User: The target is the BRCT domain of DNA ligase from Borreliella afzelii.

Target sequence: DENKLLVGKKFCITGSFNGYSRPIVIDKLENKGAIFKTCVTKGLDFLVVGEKAGTKLKKALNLNVKIMSFEDIKSYLD

Starting nanobody, numbered sequentially along the chain: EVQLVESGGGLVQPGGSLRLSCAASGFTFSDYLMSWVRQAPGKGLEWIGRIFGDDYADYNPSLKSLVTISRDNSKNTLYLQMNSLRAEDTATYYCATGDEGYHYYGYKYWGQGTTVTVSS

This is the structural model for those sequences.
Amino acid sequence: DENKLLVGKKFCITGSFNGYSRPIVIDKLENKGAIFKTCVTKGLDFLVVGEKAGTKLKKALNLNVKIMSFEDIKSYLD
Amino acid sequence: EVQLVESGGGLVQPGGSLRLSCAASGFTFSDYLMSWVRQAPGKGLEWIGRIFGDDYADYNPSLKSLVTISRDNSKNTLYLQMNSLRAEDTATYYCATGDEGYHYYGYKYWGQGTTVTVSS
């Protein structure tokens, strides 16, 4: 059940997303059961990365946190 | 220990401007989404806006033209600029943050508040 893949998953967000505001992306992922976290830590399930991502991307890579691009999350946004 | 301390409140005349500050400590400030929330006397909490560590800000639509949120991550300080103040802007202003949740009503860490009085 693909709609349950995000239930309980903790995510953070960085960068910009063509066609979507950051609040809208967060709201849509939360509607799929994901949990928005304010910062990147080792326990984070994934970081959503848009264009011009900042220091959160570097931190996530250093902590081996899964990265999801805008393309990766597009199906959850509709 | 997480601490948030607001300052800059006081008495201001209608039409005036005021900049509030929120000094933060006990956490990596630049990693956290920060919010401003106010409470007028006898009223409930009203969310003003929030700002991400990269300066992306999002505002209550009813207040968007009157306020600007900024942050200086090198000084661990959050700011609220308020312009064209009216009597209904009289309130205690709080900064707040939390470990999770996008919306302020789940935030765990709040400052003591700073009071703004807009009066002739």

Every structure and binding outcome here is computed, and none is measured.

What would you expect if D58N, G101I and H103R were applied to the binder together?

Expert: Expect much weaker binding, likely. In the starting binder, D58 rests against target P23, G101 forms a backbone-to-backbone hydrogen bond with target F36, and H103 grazes target D27 and E30. The candidate has no reliable predicted pose. A branched isoleucine may distort CDR3 at position 101, but the three effects cannot be separated. The starting design remains the current lead.

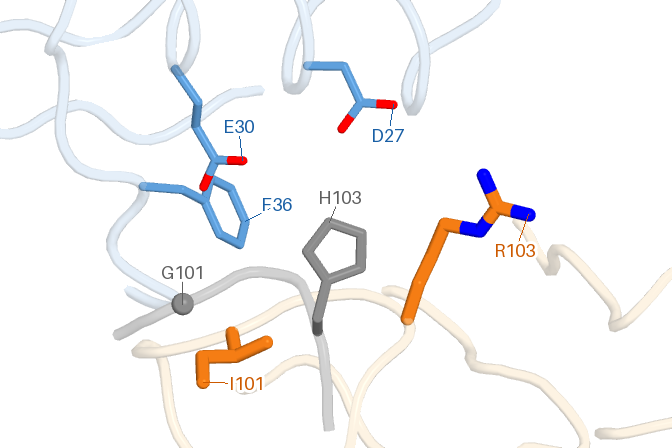
G101I and H103R are overlaid on the earlier pose near target D27, E30 and F36, with old side chains gray, new ones orange and target residues blue. Only one of the repeated predictions is pictured each time, with dashes for its possible hydrogen bonds; the text goes by what most predictions agree on, which may be fewer bonds.

User: Tell me whether combining D31N, F52Y and H103G affects binding.

Expert: It seems to: predicted binding weakens sharply. Binder D31 touches target C39 and forms a salt bridge with target K59, while binder F52 lies against target R22, I26 and F36. The mutations remove that charge, add a hydroxyl to the ring and strip away the lightly engaged H103 side chain. No convincing complex emerges, and none of them is kept.

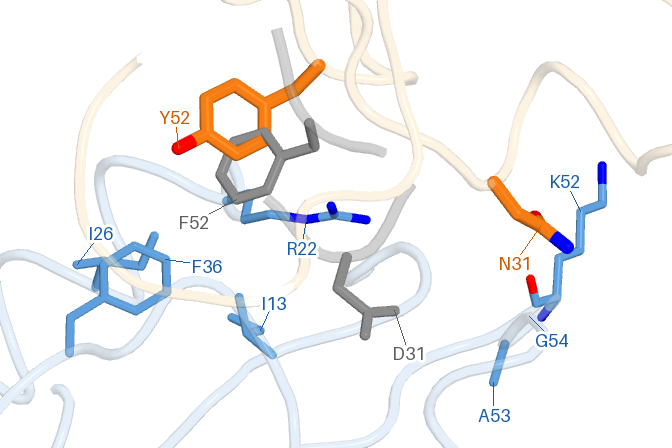
F52Y and D31N are shown with target residues including R22, I26, F36 and K52.

User: Does the variant with only F52Y still hold onto the target as well as before?

Expert: No, it is predicted to hold on less well, and its placement is uncertain. The CDR2 phenylalanine normally meets a largely nonpolar patch around target I26 and F36, where a hydroxyl may be hard to accommodate. F52 stays.

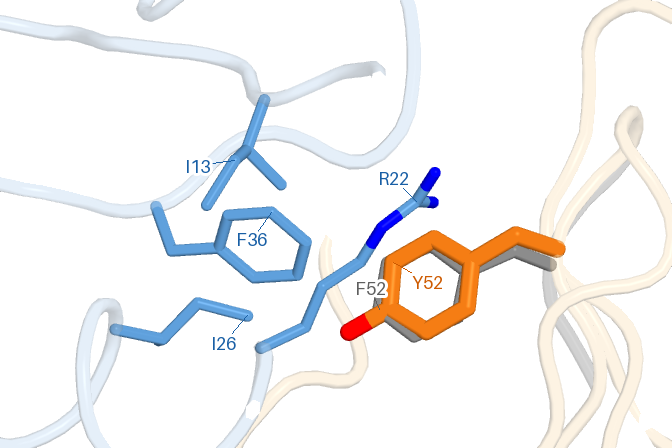
F52Y is shown with target I13, R22, I26 and F36.

User: What would you expect from Y32F?

Expert: Expect roughly unchanged binding. Either ring at this CDR1 position sits against target C39, suggesting that the hydroxyl contributes little. Binder D99 gains a salt bridge with target K37, but this brings no clear advantage, so the current lead stands.

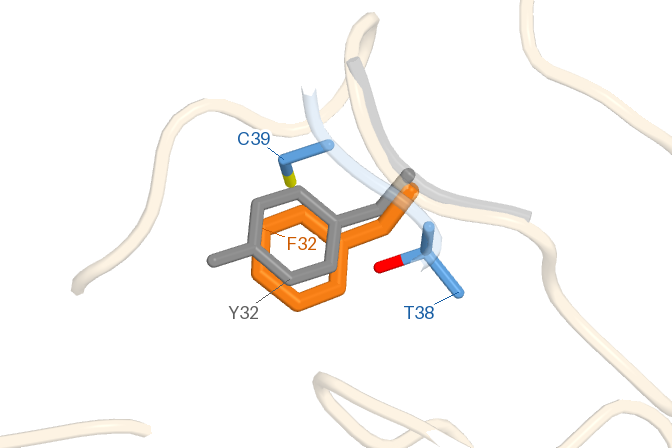
Y32F appears beside target T38 and C39.

User: Tell me whether Y32L affects binding.

Expert: It seems to: modelled binding becomes much weaker. Where tyrosine leans on target C39, leucine leaves the binder without a dependable pose. Since phenylalanine is tolerated, the position probably needs a flat aromatic ring more than hydrophobicity alone. Y32 stays.

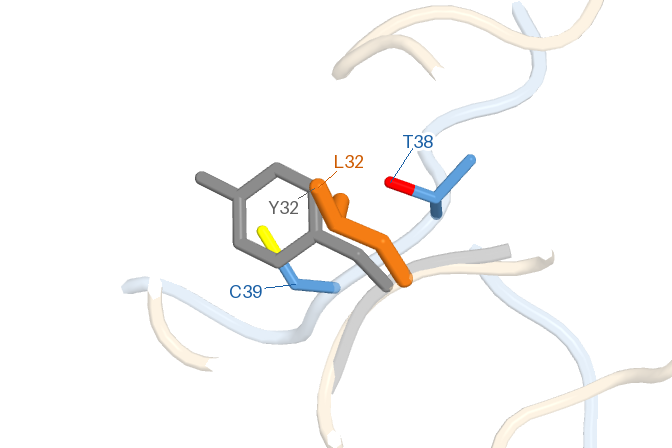
Y32L appears beside target T38 and C39.

User: Does the D99L variant hold on as well as the current lead?

Expert: Yes, about as well in the prediction, although CDR3 rearranges its contacts. Position 99 keeps one backbone hydrogen bond to target T38, while the pairing with that residue's backbone passes to binder E100, which also reaches target C39. Binder L33 shifts from target F36 to T38, and binder G98 and G101 lose their backbone bonds. Gains and losses appear to cancel, and the mutation is not adopted.

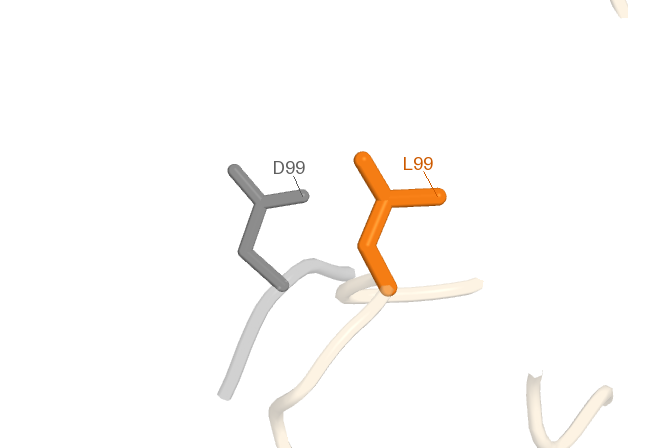
D99L is shown with the old binder overlaid on the new pose.

User: What would you expect if G98R were applied?

Expert: Expect weaker binding, likely. The backbone of binder G98 hydrogen-bonds to target T38, and with arginine there the complex cannot be placed with confidence. Such a long side chain may crowd CDR3 or alter its shape. G98 stays.

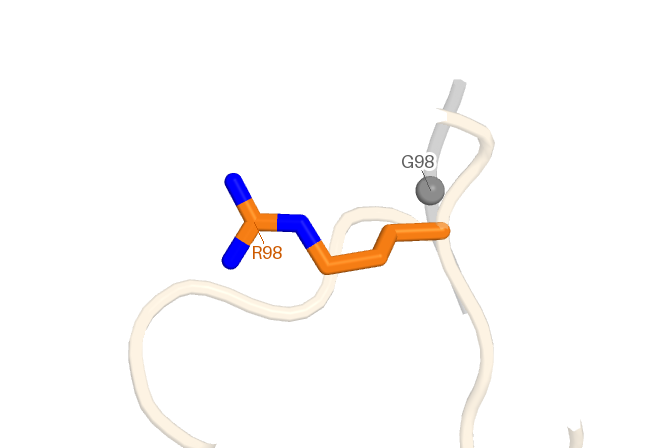
The binder's G98R mutation is shown close up.

User: Tell me whether Y56L changes how the binder binds.

Expert: It seems to: predicted binding drops steeply. Y56, in CDR2, lies against target R22 and P23 and hydrogen-bonds to the backbone of that arginine. Leucine offers neither the ring nor the hydroxyl, which plausibly explains why no clear pose emerges. Y56 is retained.

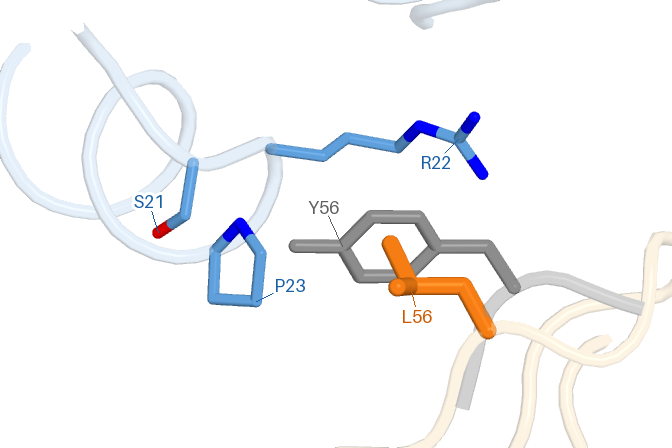
Y56L is shown with target S21, R22 and P23.

User: Does the L33Y variant still hold on as well as before?

Expert: Yes, and even better, according to the prediction. In CDR1, L33 touches target F36, and tyrosine keeps that contact while extending to target T38. Binder Y32 also gains contact with target T38, and binder Y102 now touches and hydrogen-bonds to target D27. The larger ring may fill space and help seat the neighbouring loops. This candidate becomes the current lead.

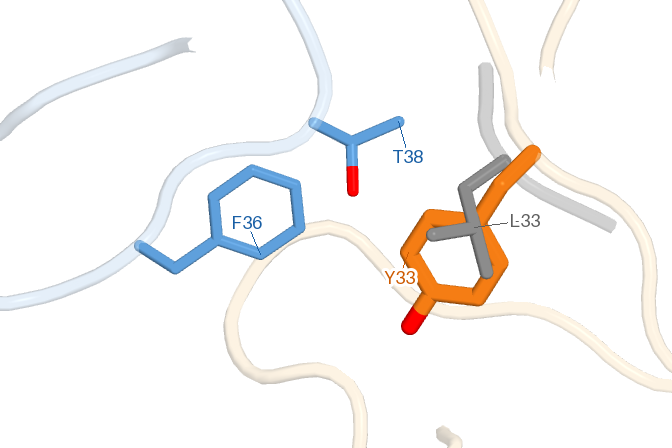
L33Y appears beside target F36 and T38.

User: What would you expect from adding Y102H?

Expert: Expect much weaker binding, probably. In the current lead, Y102 in CDR3 contacts target I26, D27, E30 and F36. Histidine keeps the I26 contact and the hydrogen bond to D27, and adds contact with target P23 and a bond from its own backbone to E30. It gives up packing against D27, E30 and F36, and losing the aromatic partner may be especially costly. The L33Y design remains the current lead.

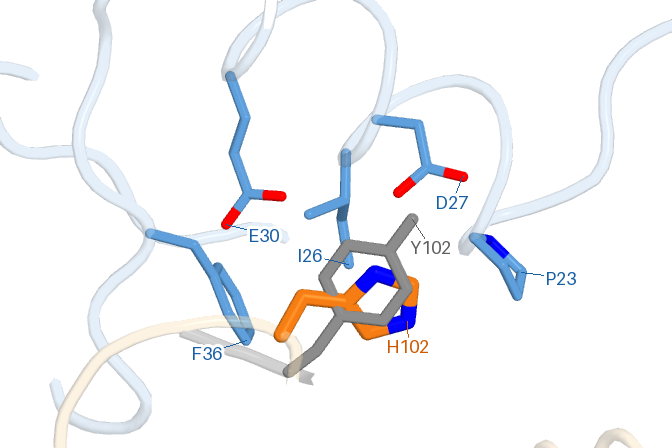
Y102H is shown with target P23, I26, D27, E30 and F36.

User: Tell me whether D31W affects binding.

Expert: It seems to: computed binding weakens greatly. Binder D31 pairs with the positive charge of target K59, and its backbone hydrogen-bonds to target K56. Tryptophan yields no trustworthy pose, probably because a bulky neutral ring is a poor substitute for a small acid beside lysines. D31 stays.

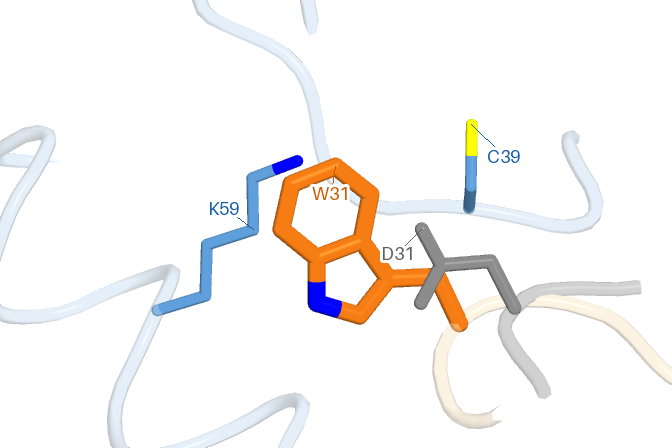
D31W appears with target C39 and K59.

User: Does the D58T variant hold on as well as the current lead?

Expert: No, it is predicted to hold on far less well. D58 in CDR2 rests against target P23, while the threonine candidate has no settled placement. Branching near the backbone might disturb the fit, but that contact alone does not explain so large a loss. D58 stays.

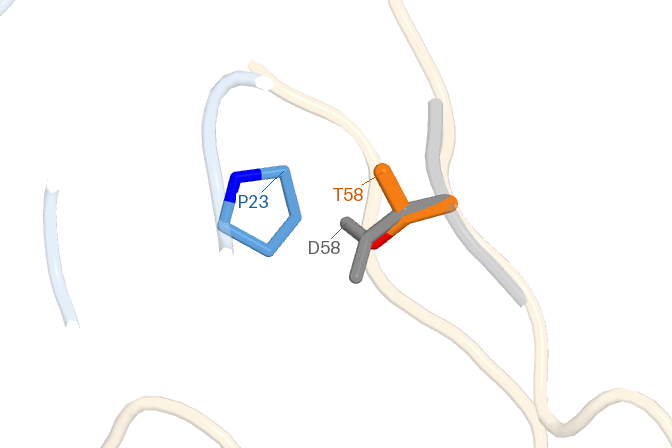
D58T is overlaid on the earlier pose beside target P23.

User: What would you expect from F52Y, G98S and Y102H together?

Expert: Expect roughly unchanged binding. In the current lead, F52 touches target R22, and tyrosine adds target I26. Binder S98 only brushes target T38, losing glycine's backbone bond. Binder H102 hydrogen-bonds to target D27 and contacts P23, I26 and, this time, F36. The accompanying mutations seem to offset the cost of histidine alone, perhaps by letting it reach that ring. The current lead is unchanged.

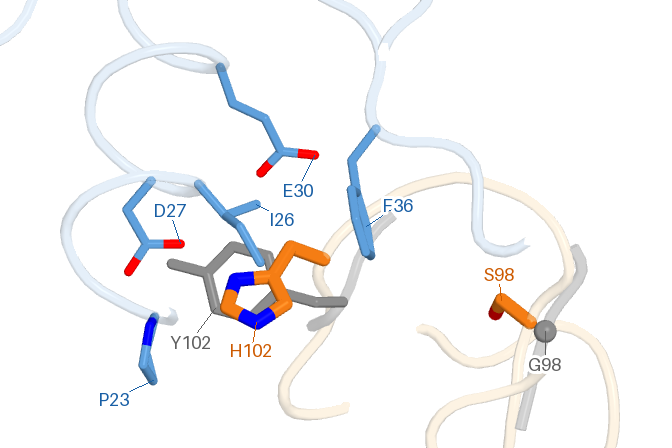
Y102H and G98S are shown with target P23, I26, D27, E30 and F36.

User: Tell me whether Y33L, F52Y and D55G together affect binding.

Expert: They seem to: predicted binding falls a long way, with no reliable pose. Y33L removes the ring that meets target F36 and T38, and F52Y alters the one against target R22. Binder D55 has no consistent target contact, though glycine could loosen CDR2. Undoing L33Y probably contributes, but the shares are unknown. The candidate is set aside.

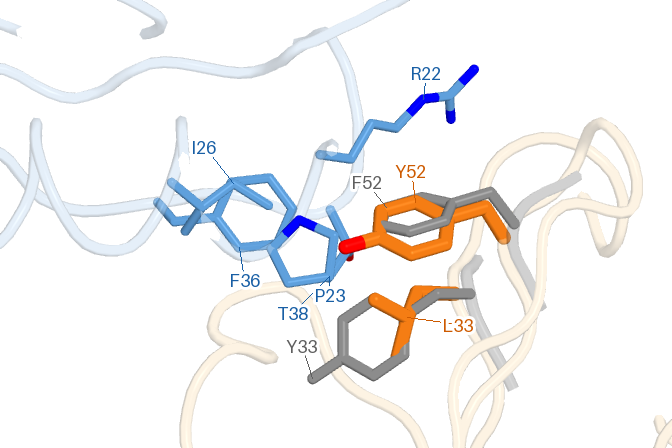
F52Y and Y33L are shown with target R22, P23, I26, F36 and T38.

User: Does a variant with Y33L, G98S and H103R still hold on as well?

Expert: No, its modelled hold is weaker. Binder R103 forms a salt bridge with target D27, which histidine only skims. Binder L33 still touches target F36, but trades tyrosine's packing on target T38 for a backbone bond, while binder S98 and D99 each lose a backbone bond to that threonine. The new charge pair apparently cannot make up for these losses, so the current lead stands.

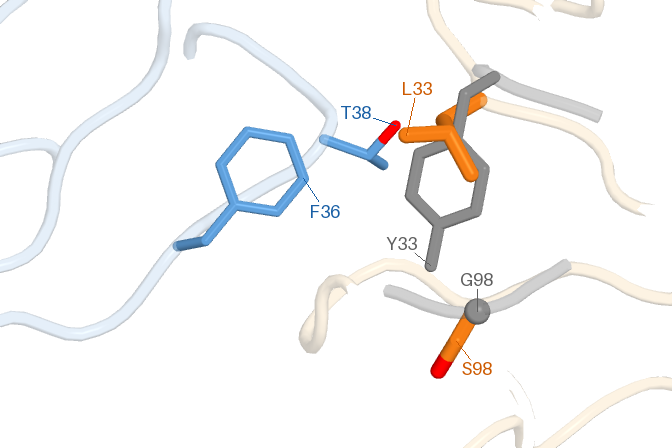
Y33L and G98S appear with target F36 and T38.

User: What would you expect if A57T, G98S and Y102H were applied?

Expert: Expect much stronger binding, probably. Here binder S98 preserves the backbone bond to target T38. Binder H102 keeps tyrosine's contacts with target I26 and F36 and its hydrogen bond to D27, exchanging packing on D27 and E30 for P23. Binder H103 also hydrogen-bonds to target D27, although binder Y33 loses touch with target T38.

Neither alanine nor threonine at CDR2 position 57 makes a lasting target contact, so any effect there is presumably indirect. This comparison credits only the combination, and all three mutations join L33Y in the current lead.

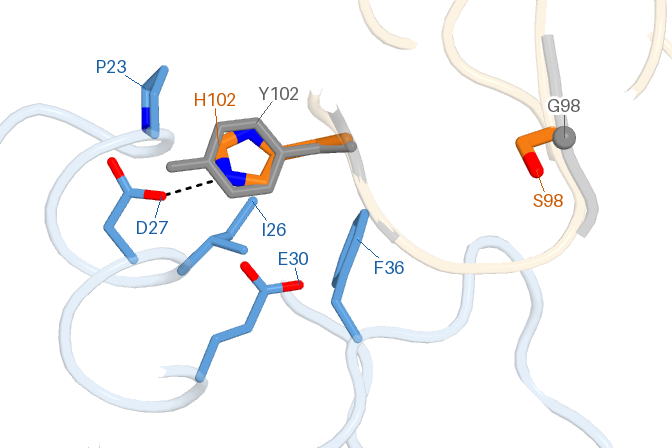
Y102H and G98S appear with target P23, I26, D27, E30 and F36.

User: Tell me whether applying Y33L, F52Y and H102Y to that design affects binding.

Expert: It seems to: predicted binding is far weaker. Binder position 33 still meets target F36, position 52 still meets target R22 and I26, and position 102 still meets target P23, I26 and F36. The evident loss is the hydrogen bond from 102 to target D27, which may explain only part of the drop. None of these mutations is kept.

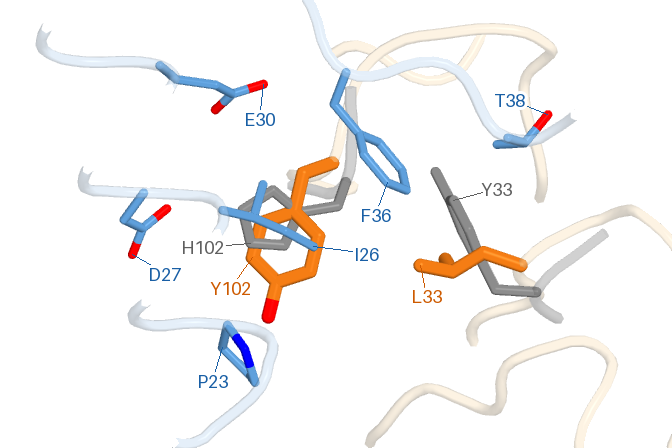
H102Y and Y33L are shown with target residues including I26, D27, F36 and T38.

User: Does the variant with H102Y alone hold on as well as the current lead?

Expert: No, it is expected to hold on less well. Tyrosine contacts target I26, D27, E30 and F36, and hydrogen-bonds to D27 and the backbone of P23. However, histidine's packing against target P23 disappears, as does the bond from binder H103 to target D27. The smaller ring may let both histidines engage that acid. H102 stays: it helps alongside binder T57 and S98, despite doing harm when introduced alone.

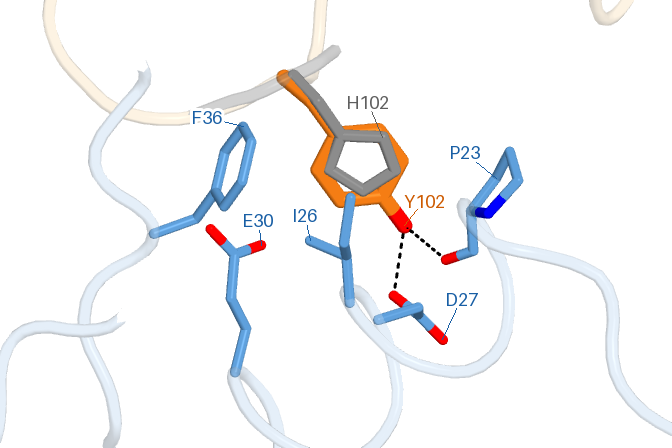
H102Y is shown with target P23, I26, D27, E30 and F36.

User: Which design comes out best, and what does this target want from a binder?

Expert: The best carries L33Y, A57T, G98S and Y102H, with a confidently modelled interface and much stronger predicted binding than the start.

Final sequence: EVQLVESGGGLVQPGGSLRLSCAASGFTFSDYYMSWVRQAPGKGLEWIGRIFGDDYTDYNPSLKSLVTISRDNSKNTLYLQMNSLRAEDTATYYCATSDEGHHYYGYKYWGQGTTVTVSS

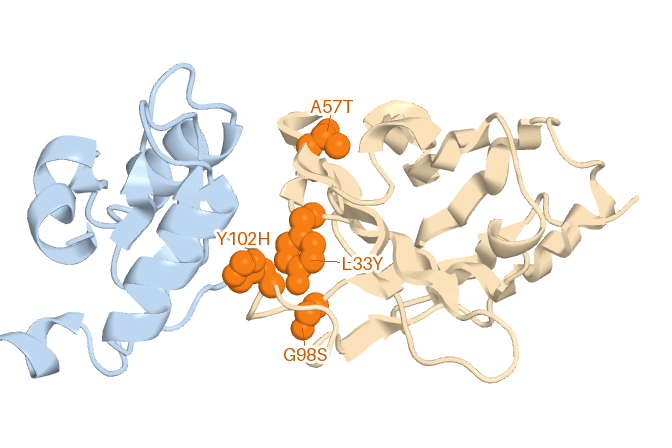
The final complex shows the target in pale blue and the binder in pale orange, with side chains that differ from the start as orange spheres.

In CDR1, the predictions favor an acid at 31 facing target K59, an aromatic ring at 32 against target C39, and tyrosine at 33 against target F36. In CDR2, they favor F52, Y56 and D58 around target R22, P23 and I26. Binder D54 and E100 form salt bridges with target R22 and K37 respectively, though no candidate tests them.

In CDR3, they favor a backbone that hydrogen-bonds to target T38 and F36 through positions 98, 99 and 101. That goes with a small residue at 98, while 99 also tolerates leucine. Position 102 does best with a ring that reaches target F36 and bonds to target D27. Histidine is preferred there in combination with binder T57 and S98, where binder H103 engages the same acid.

The predictions argue against leucine at binder positions 32 or 56, tryptophan at 31, threonine at 58, arginine at 98, and either F52Y or Y102H made alone.